How do you cover a patch of exposed hydrophobic side chains when charged ones are scattered around and between them? That is the problem at this mostly helical site on a GatB/YqeY domain-containing protein from an unclassified Parcubacteria group organism. A binder has to shield leucines and isoleucines from water while leaving nearby lysines and carboxylates either solvated or paired. The structures and binding effects below are all computed, so treat them as presumably reasonable guesses rather than measurements.

The target sequence is: MSLKQKIQEDLNSALKARENLKRVVLSSLLSAIHNKEIEKRTIQKLQEAAELTDEEIIKVIQTEIKKRKQAIELYEKGNRPELAKKEKEEMDILLKYILI

The starting design, a 94-residue minibinder, is: SEEEKDEKIRSDVQDLIVALAFYIVKNGKKVAKLKKLARELLEALPEGGSRKEFKKKLTKILNELKKISKKNPNDKTAKKMIKQTEKILKEIDQ

The two are predicted to dock like this:
């Protein structure tokens, strides 16, 4: 099973289980993957389906983690620990998919 | 503060896990034991992970990375992750 398939399955499960934060994070991750697949087809002028490999999906996850690390730094500097905590929780969800 | 130190250790462990993930995906089944150890480290990250738990798991990863580096001395990525792991272990012991 590919990493993309696992993320999709877990999104479906989070929806059924009403795990709202996980649902939002995984939905956003799948959107980011989709956008990169569109970019890949366009830049490489591929004539066939341009789904991301697992390595490429790990790169998307890394980018999403870096965004949250940067946001955490800004929120802590701005004395907004509640927002930093939310970003940490989202980052923890993303990390679970990097080693599947 | 001790809380700031714990957050730095957690952040550095996260960075190591990302590096391990790239290495593991490129090397596949050749590094299956490293993958298992990396998953165990990842499972220790949820709120409540202790420095003692991190130290135990990081030591296992360090030993496995050293074995890999010994078998492939030209593997610069493995050597970089060895240094990265050793740095975290020093942070925990301080």
């Amino acid at each position: 099973m590919s990493l993309k398939q696992k993320i999709q399955e877990d999104l479906n499960s989070a929806l059924k289980a009403r795990e709202n934060l996980k649902r939002v994070v995984l939905s956003s991750l799948l959107s980011a993957i989709h956008n990169k697949e569109i970019e890949k087809r366009t830049i490489q002028k591929l004539q066939e389906a341009a789904e991301l490999t697992d390595e490429e999906i790990i790169k998307v996850i890394q980018t999403e983690i870096k965004k949250r690390k940067q946001a955490i730094e800004l929120y802590e500097k701005g004395n907004r620990p509640e927002l930093a905590k939310k970003e940490k929780e989202e980052m923890d969800i993303l990390l679970k998919y990097i080693l599947i | 503060s001790e809380e700031e130190k714990d957050e730095k250790i957690r952040s550095d462990v996260q960075d190591l896990i990302v590096a391990l993930a790239f290495y593991i995906v490129k090397n596949g089944k050749k590094v299956a034991k490293l993958k298992k150890l990396a998953r165990e480290l990842l499972e220790a990250l949820p709120e409540g992970g202790s420095r003692k738990e991190f130290k135990k798991k990081l030591t296992k990863i360090l030993n496995e990375l050293k074995k890999i580096s010994k078998k492939n001395p030209n593997d610069k990525t493995a050597k970089k992750m060895i240094k990265q792991t050793e740095k975290i272990l020093k942070e925990i012991d301080q």

On the binder's first helix, E7, S11 and D15 make polar contacts with the target's K88 and K69, while Q14, I17, V18, A21, F22 and V25 lie across a surface that includes the target's I58, Q62, M91, L95, I98 and L99. On the second helix, K35, A38, R39 and L42 hold the target's C-terminal end. Every edit is to the binder, and each mutant is made from the best design so far.

The first mutant combines R39V and L42R, and its complex with the target is predicted to be looser than the starting one. R39 hydrogen bonds to the backbone of the target's L99, whereas valine hardly reaches that residue. The new R42 keeps leucine's packing partners and bonds to the target backbone at K96 and L99, but moving the arginine along the helix apparently isn't an even trade.

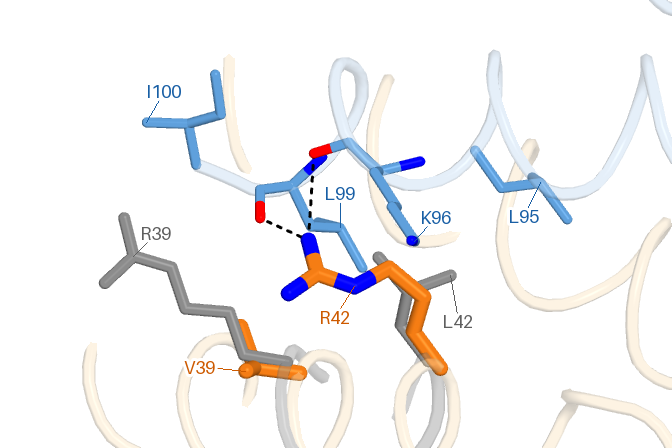
L42R and R39V beside the target's L95, K96, L99 and I100, with old side chains in gray, new ones in orange and target residues in blue. Dashes in these pictures mark polar contacts in a single prediction; the text counts only contacts that most of the models share.

One would expect the S11E, R39N mutant to bind more weakly than the starting design. E11 gives up serine's hydrogen bonds to the target's K69 and only grazes K88. N39 still rests on the target's L99 but no longer bonds to its backbone. Elsewhere, Q14 gains a hydrogen bond to the target's D92, and K26 loses its salt bridge to the target's E55.

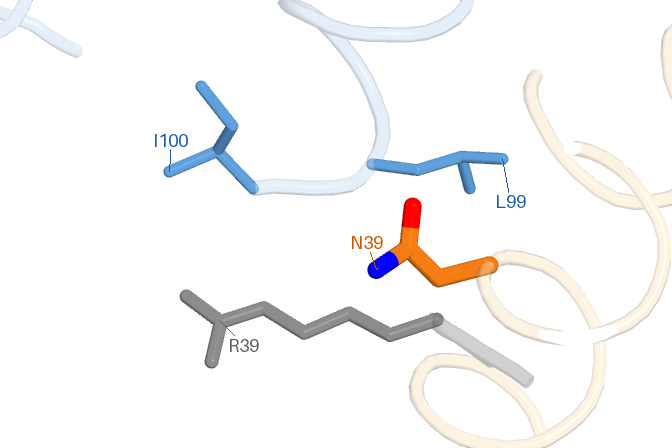
R39N with the target's L99 and I100.

Given V18T and V25K, the mutant is expected to fall far short of the starting design. V18 sits against the target's Q62 and I98, while threonine merely brushes I65 and L95. K25 keeps contact with the target's I58 but loses E55, and F22 comes off I58. Both edits put polar groups into a largely nonpolar stretch of the binder, which plausibly makes it costlier to bury.

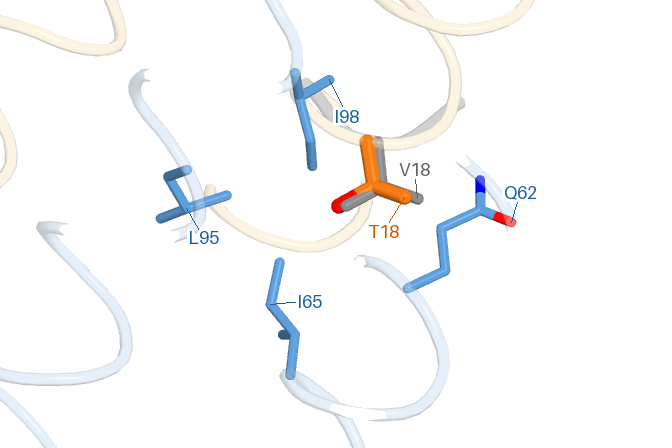
V18T with the target's Q62, I65, L95 and I98.

E7M with F22Y: a worse binder, by prediction. Methionine removes a repulsion with the target's E76, but also the salt bridge to its K88. F22 spans the target's I58, K59 and Q62, and tyrosine retains only Q62. Either loss could be responsible.

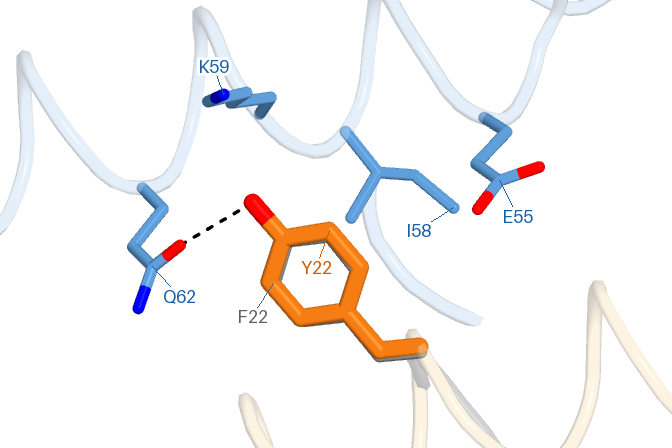
F22Y with the target's E55, I58, K59 and Q62.

The S11W, K35V mutant shows essentially unchanged predicted binding, so the starting design stays. Tryptophan replaces serine's hydrogen bonds with packing against the target's K69, I72 and M91. Valine drops the bond from K35 to the backbone of the target's I100. A gain may be cancelling a loss, or neither edit may matter much.

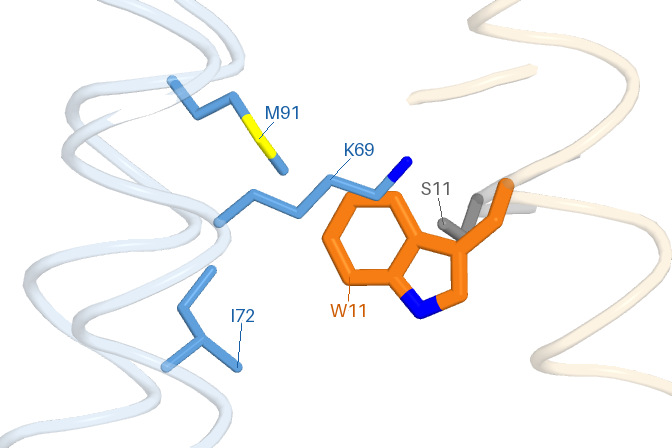
S11W with the target's K69, I72 and M91.

With A21F, V25T, R39W and L42W, the modelled complex is far weaker than the starting one. The mutant cannot be placed reliably, so there are no new contacts to read. A21, R39 and L42 all touch the target's L99, and crowding three large aromatics around one leucine may keep the helices from seating.

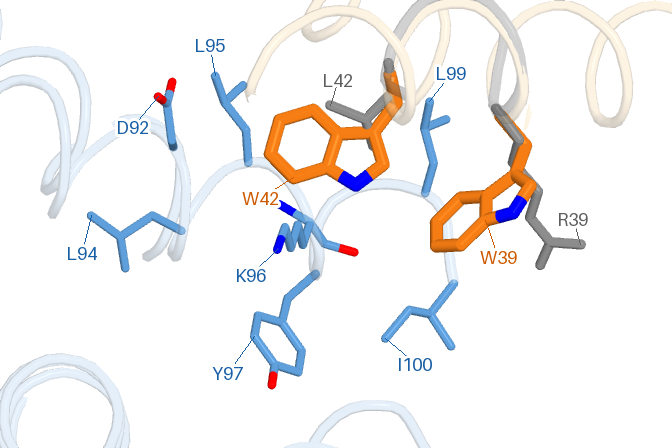
L42W and R39W, with the mutant laid onto the earlier design's pose, near the target's D92, L94, L95, K96, Y97, L99 and I100.

One would expect the D15E, F22W mutant to bind much more weakly than the starting design. E15 keeps the salt bridge to the target's K69, and W22 keeps phenylalanine's partners while adding a hydrogen bond to the target's Q62. The visible cost is that S11 loses its bonds to K69, which hardly explains so large a drop.

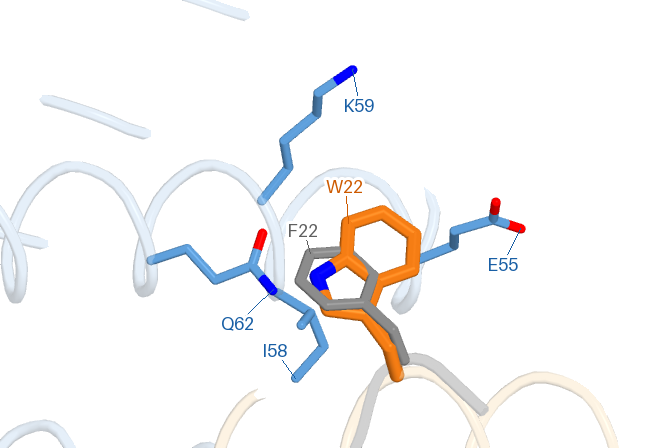
F22W with the target's E55, I58, K59 and Q62.

Given S11D and L45Y, the mutant is expected to surpass the starting design, and both edits carry forward into a new best design so far. The pose shifts. Position 11 leaves the target's K69 and takes over from E7 as the salt bridge partner of its K88, although the target's E76 is now close to D11. L45 scarcely reaches the target's L95, whereas Y45 lies against its D92 and hydrogen bonds to it.

Q14 also moves off the target's L95 and bonds to D92 and the K88 backbone, while V18 now sits on the target's I65, M91 and L95. The gain may come from this whole rearrangement, and neither edit can be credited alone.

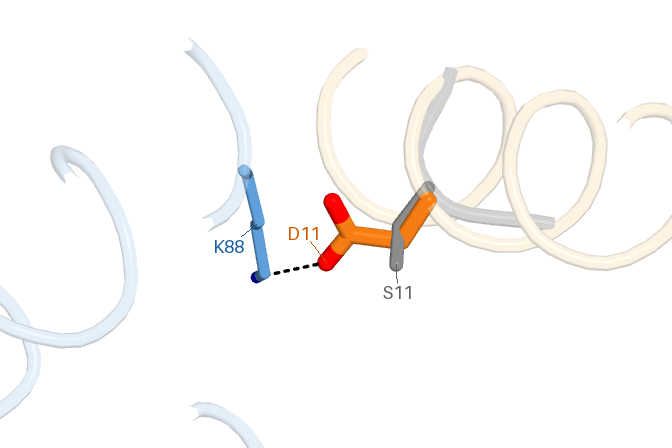
S11D and the target's K88, with the old binder laid onto the new pose.

V18M with K35N: a worse predicted binder than the best design so far. Methionine keeps the target's I65 but exchanges M91 and L95 for Q62 and I98, and asparagine loses the bond to the target's I100 backbone. The binder shifts, breaking the D11 salt bridge and the Q14 hydrogen bond to the target's K88. New local contacts can evidently come with losses further along the helix.

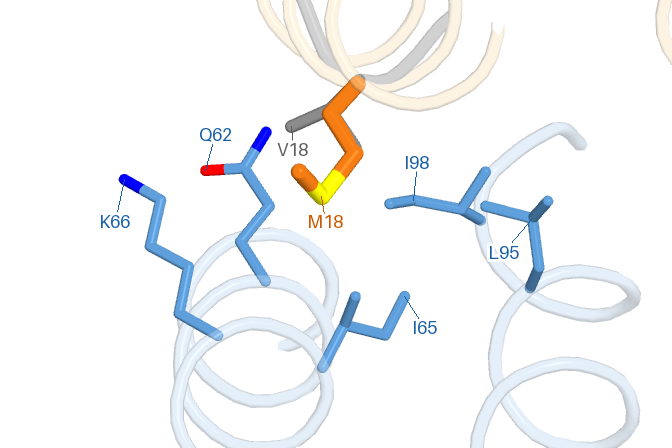
V18M and the target's Q62, I65, K66, L95 and I98, with the old binder laid onto the new pose.

The D11L, V18E, V25A, K35V mutant shows much poorer computed binding than the best design so far. L11 and V35 make no lasting contact, and A25 gives up the target's I58, Q62 and I98 for E55. Q14 loses its hydrogen bonds to the target's K88 and D92. E18 does pair with the target's K69, and E7 with its K88, but these salt bridges seem too little compensation.

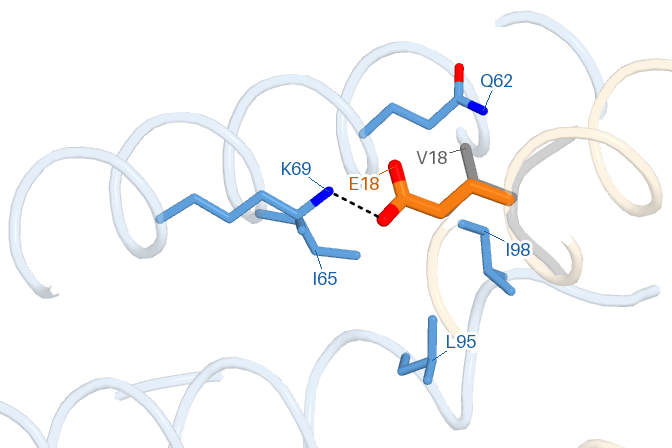
V18E and the target's Q62, I65, K69, L95 and I98, with the old binder laid onto the new pose.

The complex between the target and the D15E, V18Y, I24V, P46I mutant is predicted to be tighter than that of the best design so far, and all four edits carry forward. In this pose D15 only skims the target's K69, and the longer glutamate forms a salt bridge with it. Y18 lies against that same lysine and the target's I65. I46 reaches the target's D92 and K96 where proline has no stable contact, and removing a proline may also steady the helix.

Position 24 stays marginal, F22 loses the target's I98, and Y45 loses its hydrogen bond to D92. Note that D15E also appears in the much weaker F22W mutant, so it is no guarantee of improvement.

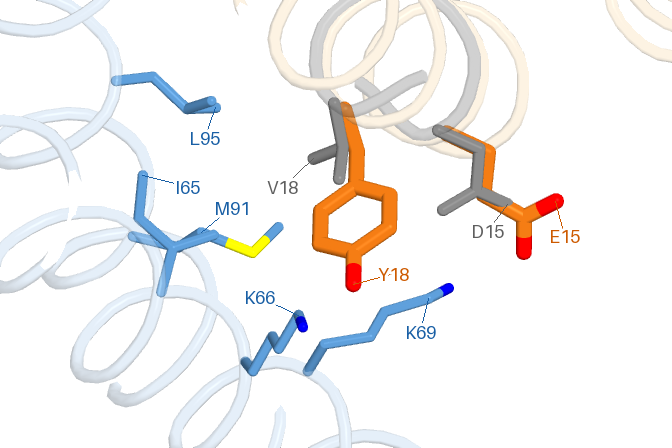
V18Y and D15E with the target's I65, K66, K69, M91 and L95.

One would expect the Q14D, E15G, F22L, K35R mutant to bind far more weakly than the new best design so far. No dependable bound arrangement emerges. E15G necessarily removes the salt bridge to the target's K69, and glycine tends to destabilize helices. Q14D would put a negative charge where glutamine bonds to the target's acidic D92. Both are plausible causes, though the other edits also disturb contacting residues.

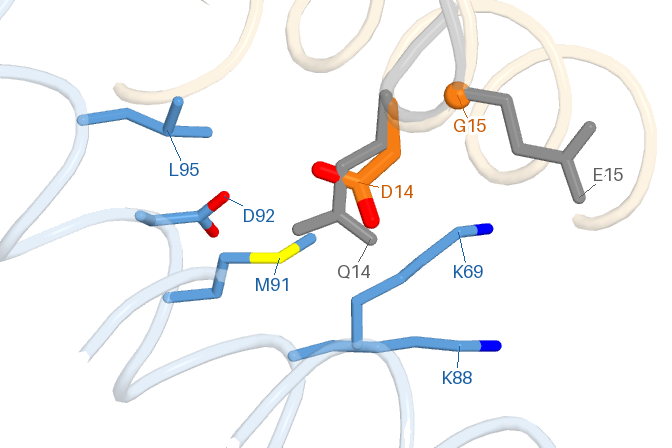
Q14D and E15G, with the mutant laid onto the earlier design's pose, near the target's K69, K88, M91, D92 and L95.

Given L42K and Y45E, the mutant is expected to fall well short of the best design so far. Its position on the target is uncertain, but the old contacts suggest a charge mismatch. Lysine replaces a leucine nestled among the target's L95, K96 and L99, and glutamate replaces a ring resting on its D92. Each new charge would face one of the same sign.

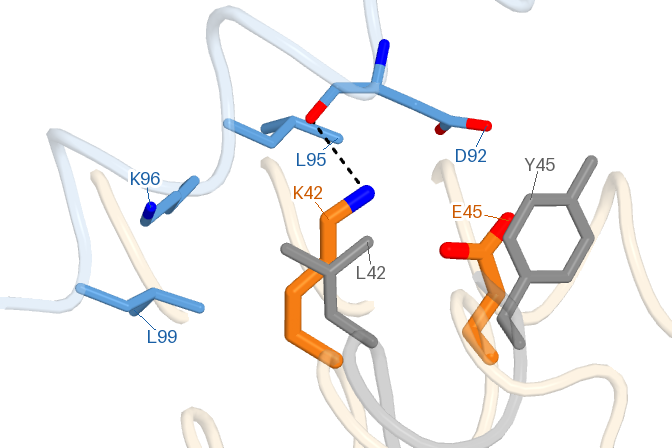
L42K and Y45E with the target's D92, L95, K96 and L99.

R10K with I17L: predicted to be a worse binder than the best design so far. Position 10 has no sustained contact either way, and position 17 stays at the fringe of the target's L95 and L99. V25 loses the target's I98 and I46 loses its K96, while Y45 regains the bond to D92. The edited residues' own contacts don't explain the result, so the effect may be indirect.

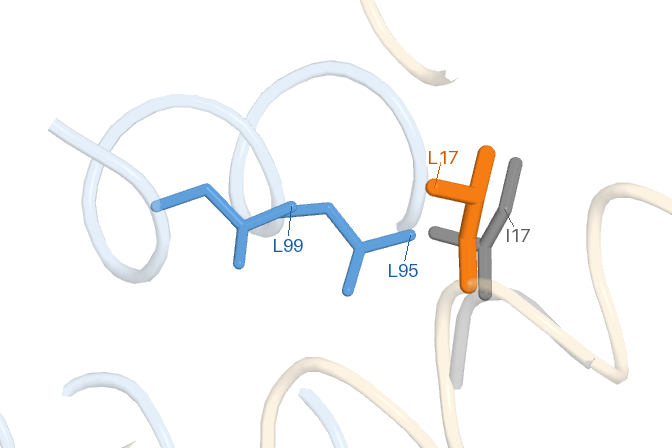
I17L with the target's L95 and L99.

The Y18M, R39K mutant shows poorer modelled binding than the best design so far. M18 leaves the target's K69 and settles on Q62, I65 and K66. K39 touches the target's L99 and I100 but lacks arginine's backbone hydrogen bond. As with V18M, the pose shifts and the D11 and Q14 bonds to the target's K88 break, which suggests that methionine here draws the helix out of register.

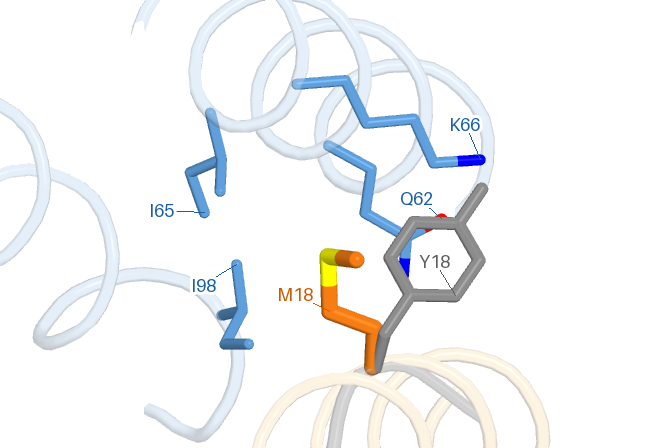
Y18M and the target's Q62, I65, K66 and I98, with the old binder laid onto the new pose.

With Q14L, Y18I, A38K and Y45L, the complex is predicted to be far weaker than that of the best design so far. There is no trustworthy pose to inspect. Leucine cannot make the side-chain hydrogen bonds from Q14 to the target's K88 and D92, and lysine may not fit where A38 meets its L99. The tyrosine rings that cover the target's I65, K69 and D92 disappear as well.

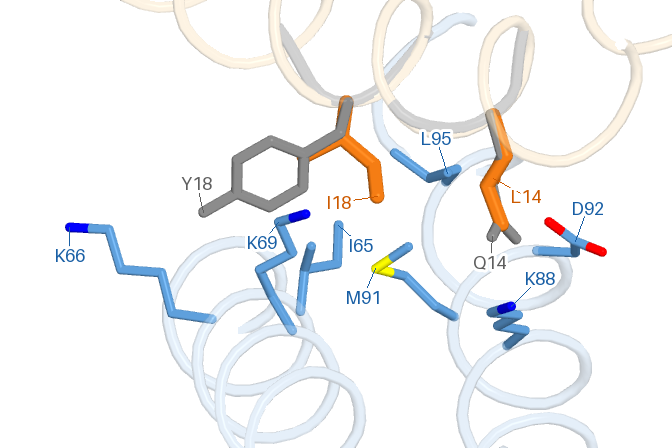
Q14L and Y18I, with the mutant laid onto the earlier design's pose, near the target's I65, K66, K69, K88, M91, D92 and L95.

One would expect the E15L, F22Y mutant to bind much more weakly than the best design so far. L15 loses the salt bridge to the target's K69 and finds nothing in its place. F22 now covers the target's Q62, I65 and K66, whereas tyrosine just grazes Q62. Tyrosine also loses packing here in the starting pose, so its hydroxyl may be hard to accommodate.

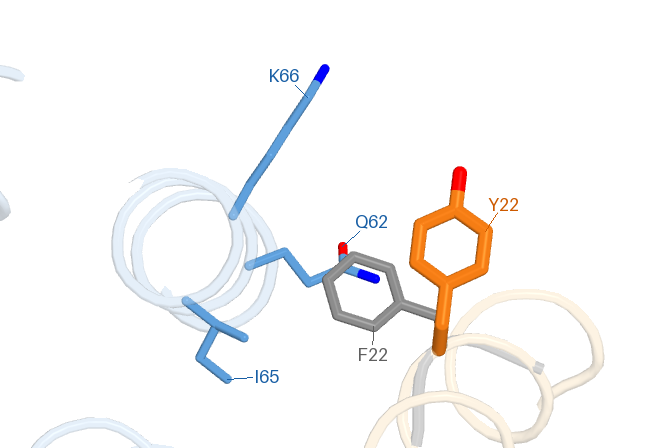
F22Y with the target's Q62, I65 and K66.

Given F22H and K35P, the mutant is expected to fall far below the best design so far. The smaller, more polar histidine keeps only a glancing contact with the target's Q62, and V25 comes away from Q62 and I98. Proline abandons the hold of K35 on the target's L99 and I100, and may distort the second helix too.

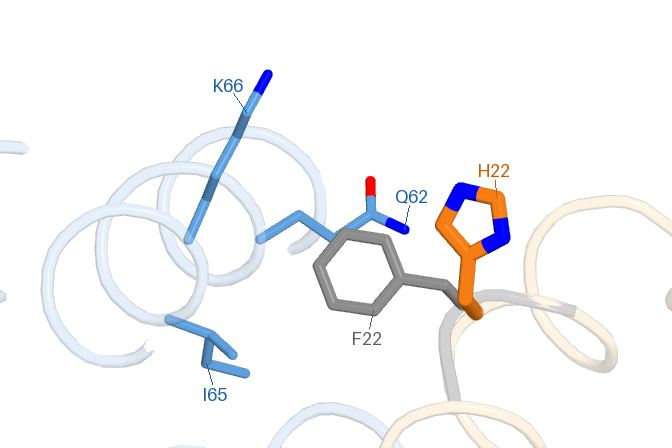
F22H with the target's Q62, I65 and K66.

E15D, I17L, F22N and I61V together: a worse predicted binder than the best design so far. D15 retains the salt bridge to the target's K69, L17 stays peripheral, and V61, on the binder's third helix, is out of contact. N22 trades the ring's packing for a hydrogen bond to the target's Q62. Although D11 and Y45 gain contacts, K35 and R39 stop packing against the target's L99, and L42 leaves its K96. Lost packing is the likeliest cost.

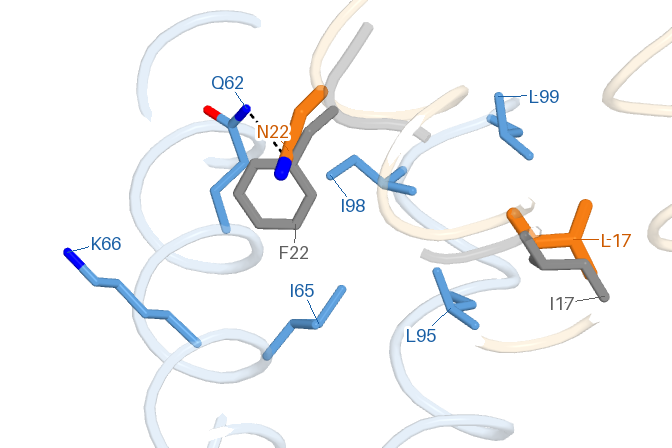
F22N and I17L with the target's Q62, I65, K66, L95, I98 and L99.

The best design overall therefore carries S11D, D15E, V18Y, I24V, L45Y and P46I. It is predicted to bind far better than the start, with a confidently modelled interface.

Its sequence is: SEEEKDEKIRDDVQELIYALAFYVVKNGKKVAKLKKLARELLEAYIEGGSRKEFKKKLTKILNELKKISKKNPNDKTAKKMIKQTEKILKEIDQ

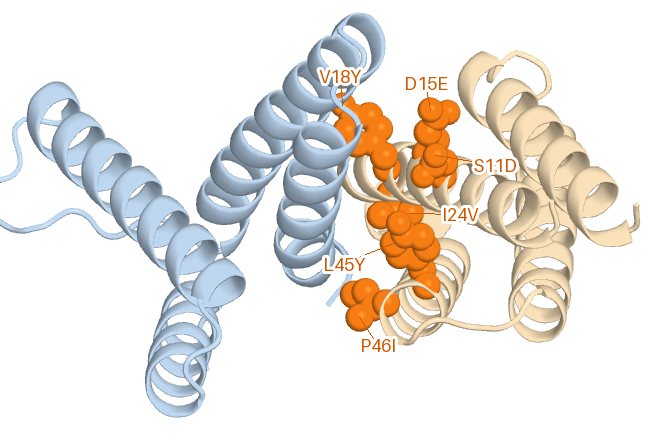
The whole final complex, with the target in pale blue, the binder in pale orange and the side chains that differ from the start as orange spheres.

So what does this target want? Because the edits come in groups, preferences at single positions are inferences. The predictions favor a first helix that begins its contact with polar side chains: aspartate at 11 for the target's K88, glutamine at 14 for its D92 and K88 backbone, and an acid at 15 for its K69. Further along they favor packing, with tyrosine at 18 over the target's I65 and K69, a small residue at 21, phenylalanine at 22 against its Q62, I65 and K66, and valine at 25 against its I58 and I98.

On the second helix, the predictions favor alanine at 38 and leucine at 42 against the target's L99, with long hydrogen bond donors reaching its C-terminal backbone. The case for R39 is stronger than that for K35, which one mutant loses at no net predicted cost. Tyrosine at 45 and isoleucine at 46 extend the interface over the target's D92 and K96.

The predictions argue against crowding the target's L99 with large rings, placing acids opposite its D92, putting positive charge at binder position 42, or using methionine at 18. They also favor leaving F22 alone: every mutant that replaces it is predicted to bind more weakly, even when the replacement is another aromatic or adds a hydrogen bond.